# Designing a minibinder for a DUF3224 protein

The target is a DUF3224 domain-containing protein from the Terrabacteria group.

Target sequence: MTGATVQKTTGSFQVTSMEEDTYQPLDGGGKLTRARGDQRFSGDVQGDGHVEWLMCYRPDGSAKFVGHQLMRCSIDGRSGTFVIEANGEFDGGASEGAWQIVPGSGTGDLIGIQGEGGFEARSGPNASYHLDVAFG

Starting binder: DIDEELEPLLEFFQYILKNFIQSISDQIKLLEDVLENGDPDDPDTREEIRELFKNIKKLIKRFARTFDDFYEQFLELKEEKEREDQ

Structure prediction before any mutation:
Amino acid sequence: MTGATVQKTTGSFQVTSMEEDTYQPLDGGGKLTRARGDQRFSGDVQGDGHVEWLMCYRPDGSAKFVGHQLMRCSIDGRSGTFVIEANGEFDGGASEGAWQIVPGSGTGDLIGIQGEGGFEARSGPNASYHLDVAFG
Amino acid sequence: DIDEELEPLLEFFQYILKNFIQSISDQIKLLEDVLENGDPDDPDTREEIRELFKNIKKLIKRFARTFDDFYEQFLELKEEKEREDQ
């Protein structure tokens, strides 16, 4: 370990755009969709996110999703980009998910960023997050 | 500013409402297809119809909760605006 210390970050984000298209209906009433959206981050992470999620809807309207999220932001005075791999659940209004930073995806002052975290969103455009980061 | 907080809330709800309408329409179409093309004497057909109704009820229940959450958030912003106007 090169002296890296985990920095715990917390904050909120607001969804500022959201679009979704079905690309495959499923027998029984489920569907596969592609969701895309933009986010504004506040708190310890400051900047913007863009998500591309693949949603697997069950017939009852709940879904499990996976995807990528491009961050363009500052953390503790370091500016750059990185990619988060996400997975989670959507209940028809609320969502929650787990985040893993893709190793090697950092740019600028965020080169070497690694970490994990998650988010919780009640039914609405705002969510809370935590992201534990280290630079190595 | 209250207006800056209200607009994203309304846009999010519009997105959820459109998804709900689409999902209900899709389920009703499946129900229509089963009623038109299925064998009413086949127990598997009757069970499929029952499951489609269960899914529709769950969709409605999920949407009702989402609407309640939206409405609570809307009322909170309205109360904040009324306090600012005093």

All structures and outcomes here are computed predictions, not measurements.

## The Asp60 and Pro125 loops

Q: The first step gives the binder serine in place of Asn19, phenylalanine in place of Leu59 and tyrosine in place of Arg62. Asn19 hydrogen-bonds to target Glu20, Leu59 lies against target Asp60 and Gly61, and Arg62 salt-bridges that aspartate. Is the variant a weaker or stronger partner?

A: Far weaker, the prediction says. No reliable bound arrangement emerges, so losing the salt bridge is only a possible cause.

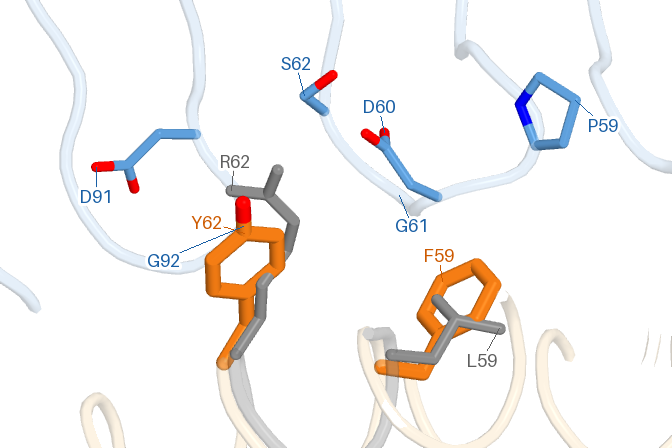
Tyrosine in place of Arg62 and phenylalanine in place of Leu59 (old side chains gray, new orange), near target Asp60 and Asp91 (blue). These views use one predicted model apiece and draw its polar contacts as dashes; only those that persist from model to model count as bonds in the text.

Q: Binder Phe12 rests on target Ser123 to Pro125, Tyr15 on target Met18 to Glu20, and Asn55 on target Pro59. Would histidine in place of both Phe12 and Tyr15, with arginine in place of Asn55, improve the working design?

A: No, a large predicted setback. His12 and Arg55 gain hydrogen bonds to the target backbone, but both histidines pack less widely, suggesting that larger, less polar rings fit better.

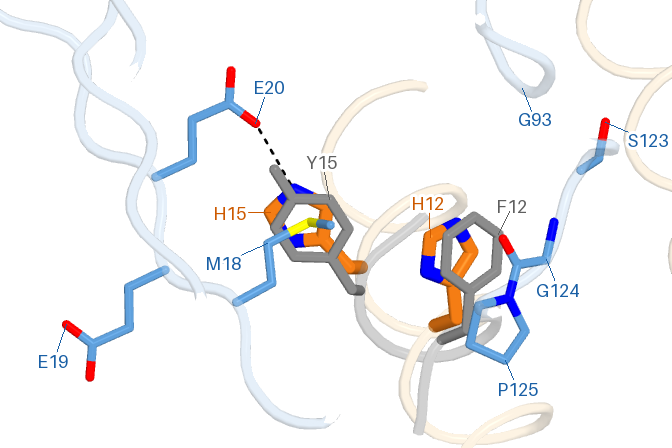
Histidine in place of Phe12 and Tyr15, near target Met18, Glu20 and Pro125.

Q: Binder Glu11 grazes target Thr16. Would serine in its place, tyrosine in place of Phe12 and asparagine in place of Arg62 change binding?

A: Yes, predicted binding weakens. Tyr12 and Asn62 hydrogen-bond to the target backbone, which probably cannot repay the lost charge pairing with target Asp60.

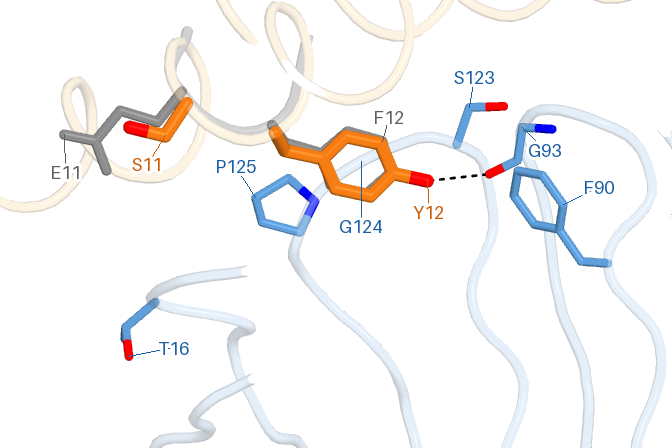
Tyrosine in place of Phe12 and serine in place of Glu11, near target Thr16 and Gly93.

Q: Binder Gln73 hydrogen-bonds to target Ser123's backbone. Is a variant with asparagine there, serine in place of Asn55 and arginine in place of Leu59 weaker or stronger?

A: Weaker, as modelled. Asn73 keeps the bond, but Ser55 only brushes target Pro59 and Arg59 forms no salt bridge, so the lost packing may go uncompensated.

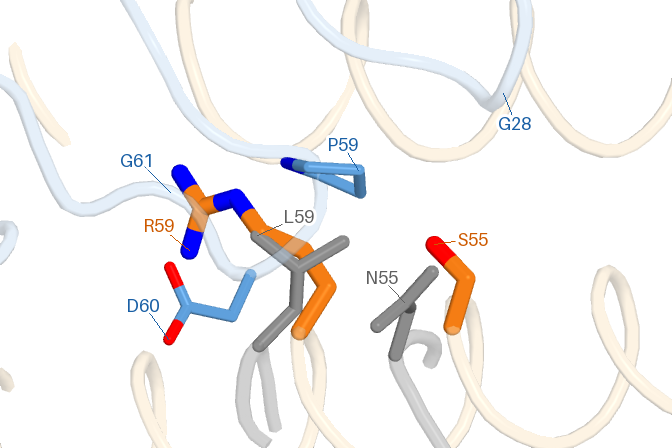
Arginine in place of Leu59 and serine in place of Asn55, near target Pro59 and Asp60.

Q: Binder Pro8 touches target Gln14 and Pro125, and Lys58 touches target Asp60. Would glutamine in place of Pro8, tryptophan in place of Asn55 and tyrosine in place of Lys58 be an improvement?

A: No, a large computed setback, with no dependable placement on the target. The two bulky rings might crowd the loop.

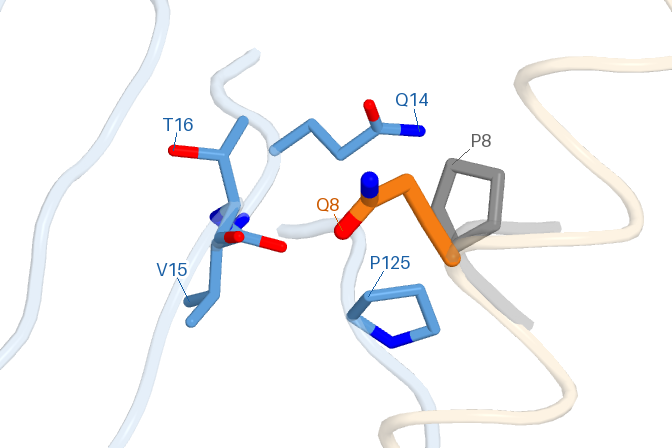
Glutamine in place of Pro8, near target Gln14 and Pro125.

## The strands and neighbouring loops

Q: Binder Gln22 grazes target Lys31, and Asp26 has no lasting contact. Would isoleucine in place of Pro8, glutamate in place of Gln22 and asparagine in place of Asp26 alter binding?

A: Yes, predicted binding strengthens, and all three mutations join the working design. Ile8 additionally reaches target Thr16, while Glu22 salt-bridges target Lys31 and hydrogen-bonds to target Thr22. Pairing charges and removing a proline from the helix may both help.

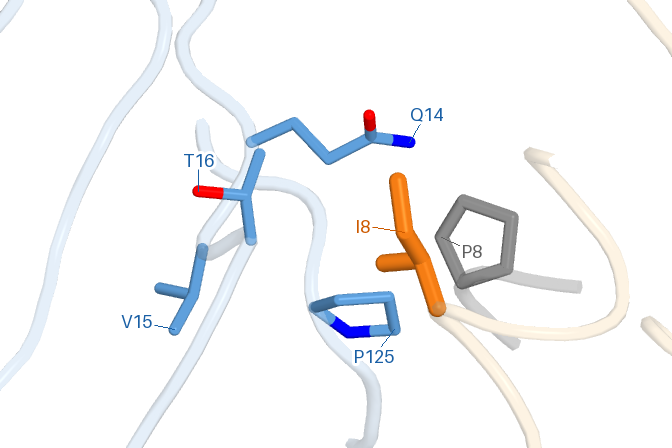
Isoleucine in place of Pro8, near target Gln14, Thr16 and Pro125.

Q: Binder Phe12 now touches target Val15, and Tyr15 hydrogen-bonds to target Glu20. Do phenylalanine in place of Glu11, histidine in place of Phe12 and serine in place of Tyr15 make a weaker or stronger partner?

A: Weaker, by prediction. Phe11 reaches target Ser17 and Met18, but Ser15, presumably too short, loses contact altogether.

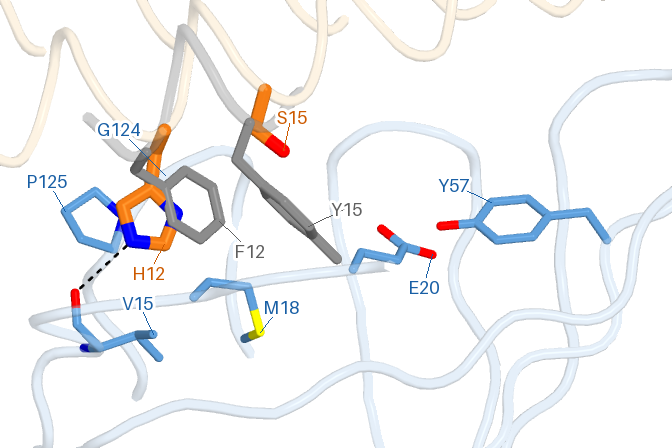
Histidine in place of Phe12 and serine in place of Tyr15, near target Val15, Met18 and Glu20.

Q: Binder Arg62 hydrogen-bonds to the backbones of target Asp60 and Asp91. Would lysine there, tyrosine in place of Phe12 and aspartate in place of Asn55 improve the working design?

A: No, a predicted setback. The replacements keep the old contacts, but binder Lys58 loses its salt bridge to target Asp60. Asp55 may add unwelcome negative charge nearby.

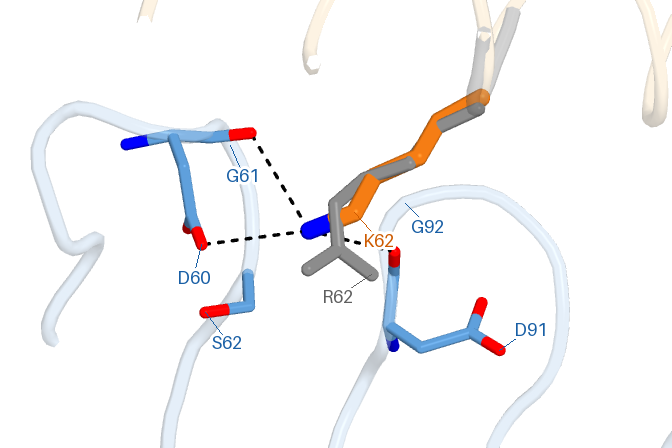
Lysine in place of Arg62, near target Asp60 and Asp91.

Q: Binder Glu22 pairs with target Lys31, and Asn26 skims target Gly29. Would aspartate in place of both, with leucine in place of Asn55, change binding?

A: Yes, it is expected to weaken. Leu55 touches target Pro59 and Asp60, but Asp22 loses the salt bridge, probably because it is one carbon shorter.

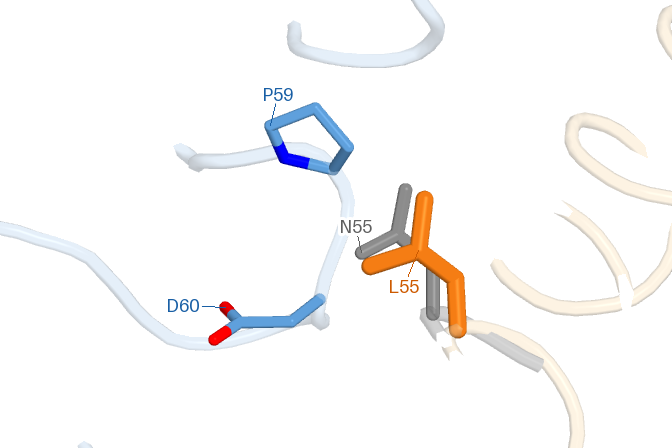
Leucine in place of Asn55, near target Pro59 and Asp60.

Q: Binder Asn19 hydrogen-bonds to target Glu20 and Lys31. Is a variant with aspartate there, phenylalanine in place of Glu22 and lysine in place of Leu59 weaker or stronger?

A: Far weaker, as computed. Asp19 takes over the salt bridge to target Lys31, Phe22 finds no stable partner, and Lys59 merely rests on target Asp60. Lost packing against target Val15, Thr16 and Phe90 may contribute.

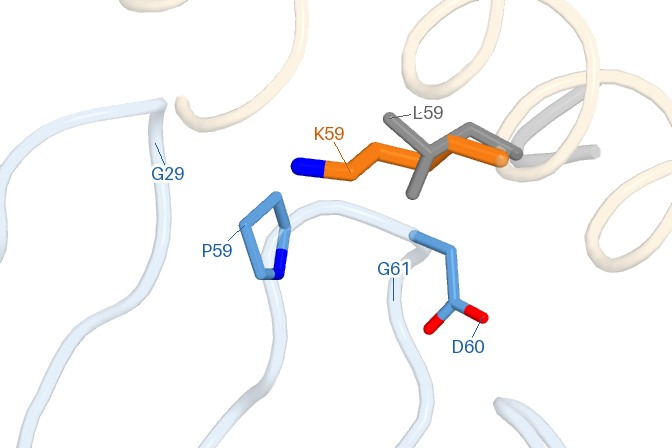
Lysine in place of Leu59, near target Asp60 and Gly61.

Q: Binder Gln27 and Leu30 both contact target Gly28. Would alanine in place of each, with tyrosine in place of Glu22, be an improvement?

A: No, a modelled setback. Tyr22 lies against target Thr22 and Lys31 but offers no charge, and the alanines seem too small to hold the loop.

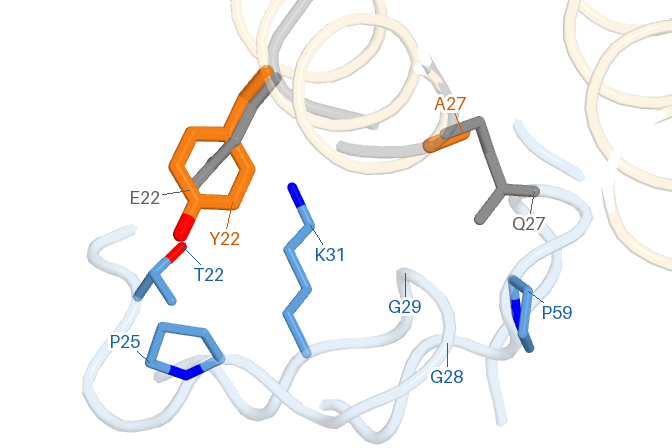
Tyrosine in place of Glu22 and alanine in place of Gln27, near target Gly28 and Lys31.

Q: Binder Glu5 hydrogen-bonds to target Gln14, and Lys58 salt-bridges target Asp60. Would lysine in place of Glu5, isoleucine in place of Leu30 and serine in place of Lys58 affect binding?

A: No, predicted binding is essentially unchanged, and the working design stays. Both interactions vanish, but new hydrogen bonds, including one from Ser58 to target Asp60's backbone, may compensate.

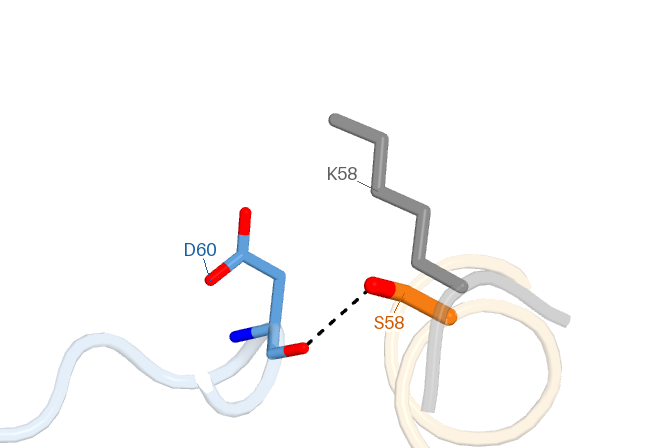
Serine in place of Lys58, beside target Asp60.

## Around Phe90 and Ser123

Q: Binder Ile16 touches target Phe90, and Ser23 grazes target Lys31. Do leucine in place of Ile16, asparagine in place of Ser23 and alanine in place of Lys58 make a weaker or stronger partner?

A: Stronger, by prediction, and all three carry forward. Leu16 also reaches target Gly93, and the longer Asn23 hydrogen-bonds to target Lys31. The salt bridge from Lys58 looks dispensable.

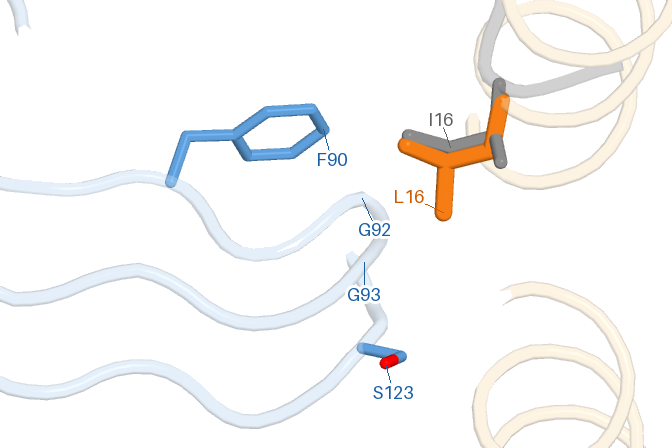
Leucine in place of Ile16, near target Phe90 and Gly93.

Q: Binder Leu9 touches target Pro125, and Asp69 hydrogen-bonds to target Ser123. Would asparagine in place of Leu9, glycine in place of Asn55 and tyrosine in place of Asp69 improve the working design?

A: No, a predicted setback. Tyr69 spreads over target Arg122 to Gly124 but gives up the hydrogen bond. Gly55 hardly reaches the target and may loosen its helix.

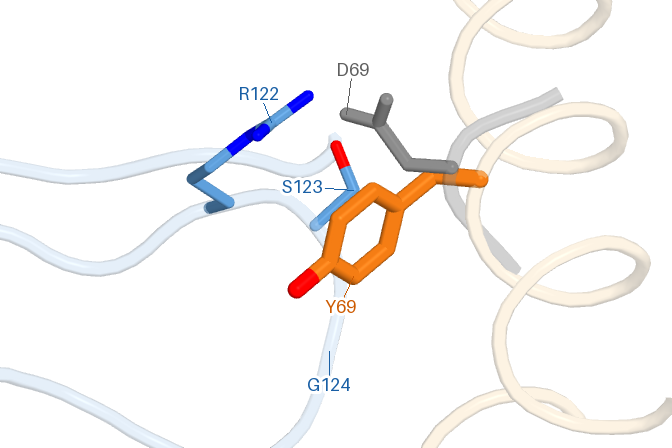
Tyrosine in place of Asp69, near target Arg122, Ser123 and Gly124.

Q: Binder Ile8 touches target Gln14 and Pro125, and Thr66 hydrogen-bonds to target Gly92's backbone. Would phenylalanine in place of Ile8, alanine in place of Phe12 and tyrosine in place of Thr66 change binding?

A: Yes, computed binding is far weaker. Tyr66 adds hydrogen bonds, yet Phe8 misses target Pro125, Ala12 misses target Val15, and binder Leu16 leaves target Phe90. That nonpolar packing probably matters more.

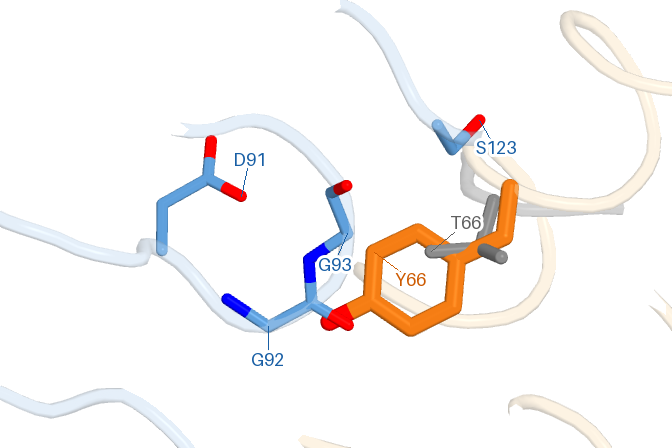
Tyrosine in place of Thr66, near target Gly92, Gly93 and Ser123.

Q: Binder Ile8 and Phe12 share target Pro125. Is a variant with lysine in place of Ile8, leucine in place of Phe12 and tyrosine in place of Glu22 weaker or stronger?

A: Weaker, as modelled. Lys8 and Leu12 keep that contact but lose target Gln14 and Val15 respectively, and Tyr22 disengages. Thinner packing and the missing salt bridge are plausible causes.

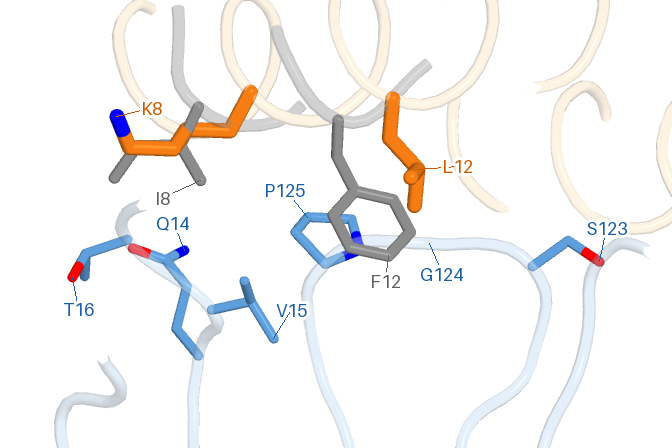
Lysine in place of Ile8 and leucine in place of Phe12, near target Gln14, Val15 and Pro125.

## The Gly92, Asp60 and Gly28 loops

Q: Binder Leu59 touches target Asp60 and Gly61, Thr66 touches target Gly92, Gly93 and Ser123, and Ile60 has no regular contact. Would isoleucine in place of Leu59, leucine in place of Ile60 and valine in place of Thr66 be an improvement?

A: Yes, a predicted improvement, and all three are kept. Ile59 retains only target Asp60 and Val66 only target Ser123, while Leu60 stays uninvolved. Binder Glu22 regains a hydrogen bond to target Thr22, but the contacts do not clearly explain the gain.

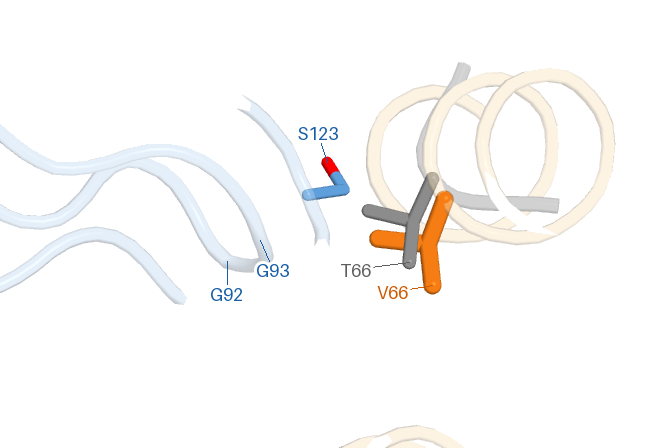
Valine in place of Thr66, near target Gly92, Gly93 and Ser123.

Q: Binder Glu5 hydrogen-bonds to target Gln14, and Gln27 to target Gly28's backbone. Would serine in place of Glu5, tyrosine in place of Gln27 and histidine in place of Ile59 alter binding?

A: Yes, predicted binding weakens. Both rings hydrogen-bond to the target backbone, but Ser5 loses its bond and binder Asn19 shifts from target Lys31 and Tyr57 to target Glu20, perhaps a poor trade.

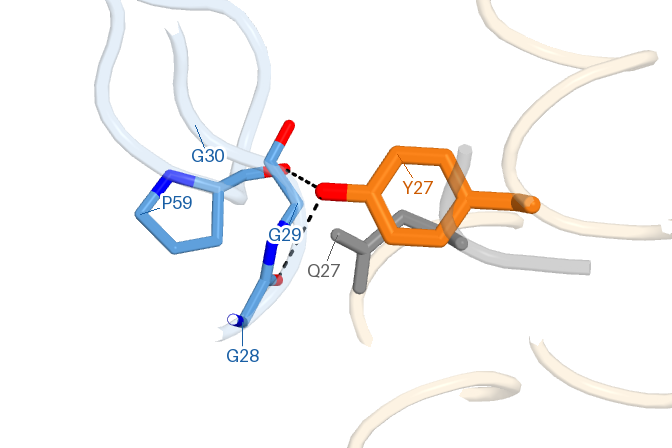
Tyrosine in place of Gln27, near target Gly28, Gly29 and Pro59.

## The whole interface

The best design carries Ile8, Leu16, Glu22, Asn23, Asn26, Ala58, Ile59, Leu60 and Val66. Its interface is confidently modelled, and it is predicted to be far better than the start.

Final binder: DIDEELEILLEFFQYLLKNFIENISNQIKLLEDVLENGDPDDPDTREEIRELFKNIKAILKRFARVFDDFYEQFLELKEEKEREDQ

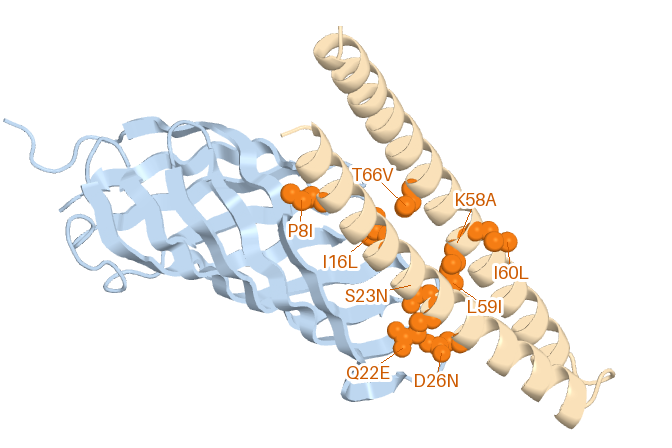
The final complex, with the target pale blue, the binder pale orange and side chains that differ from the start as orange spheres.

Because the mutations come in groups, each position's preference is an inference. On the binder's first helix, the predictions favor nonpolar Ile8, Phe12 and Leu16 against the patch formed by target Val15, Phe90 and Pro125, with Tyr15 spanning target Met18 and Glu20. Around target Lys31 they favor the amides of binder Asn19 and Asn23 and the charge and reach of Glu22, followed by Gln27 bonding to target Gly28.

On the second helix, they favor Asn55 beside target Pro59, Arg62 linking target Asp60 and Asp91, and aliphatic side chains at 59 and 66. Polar Asp69 and Gln73 hold target Ser123, and position 58 can be small.

The predictions argue against shrinking the rings at binder positions 12 and 15, making 12 more polar, putting aspartate or an aromatic at 22, and replacing Asn55 or Arg62. They also disfavor extra hydrogen bonds that come at the cost of the first helix's nonpolar packing.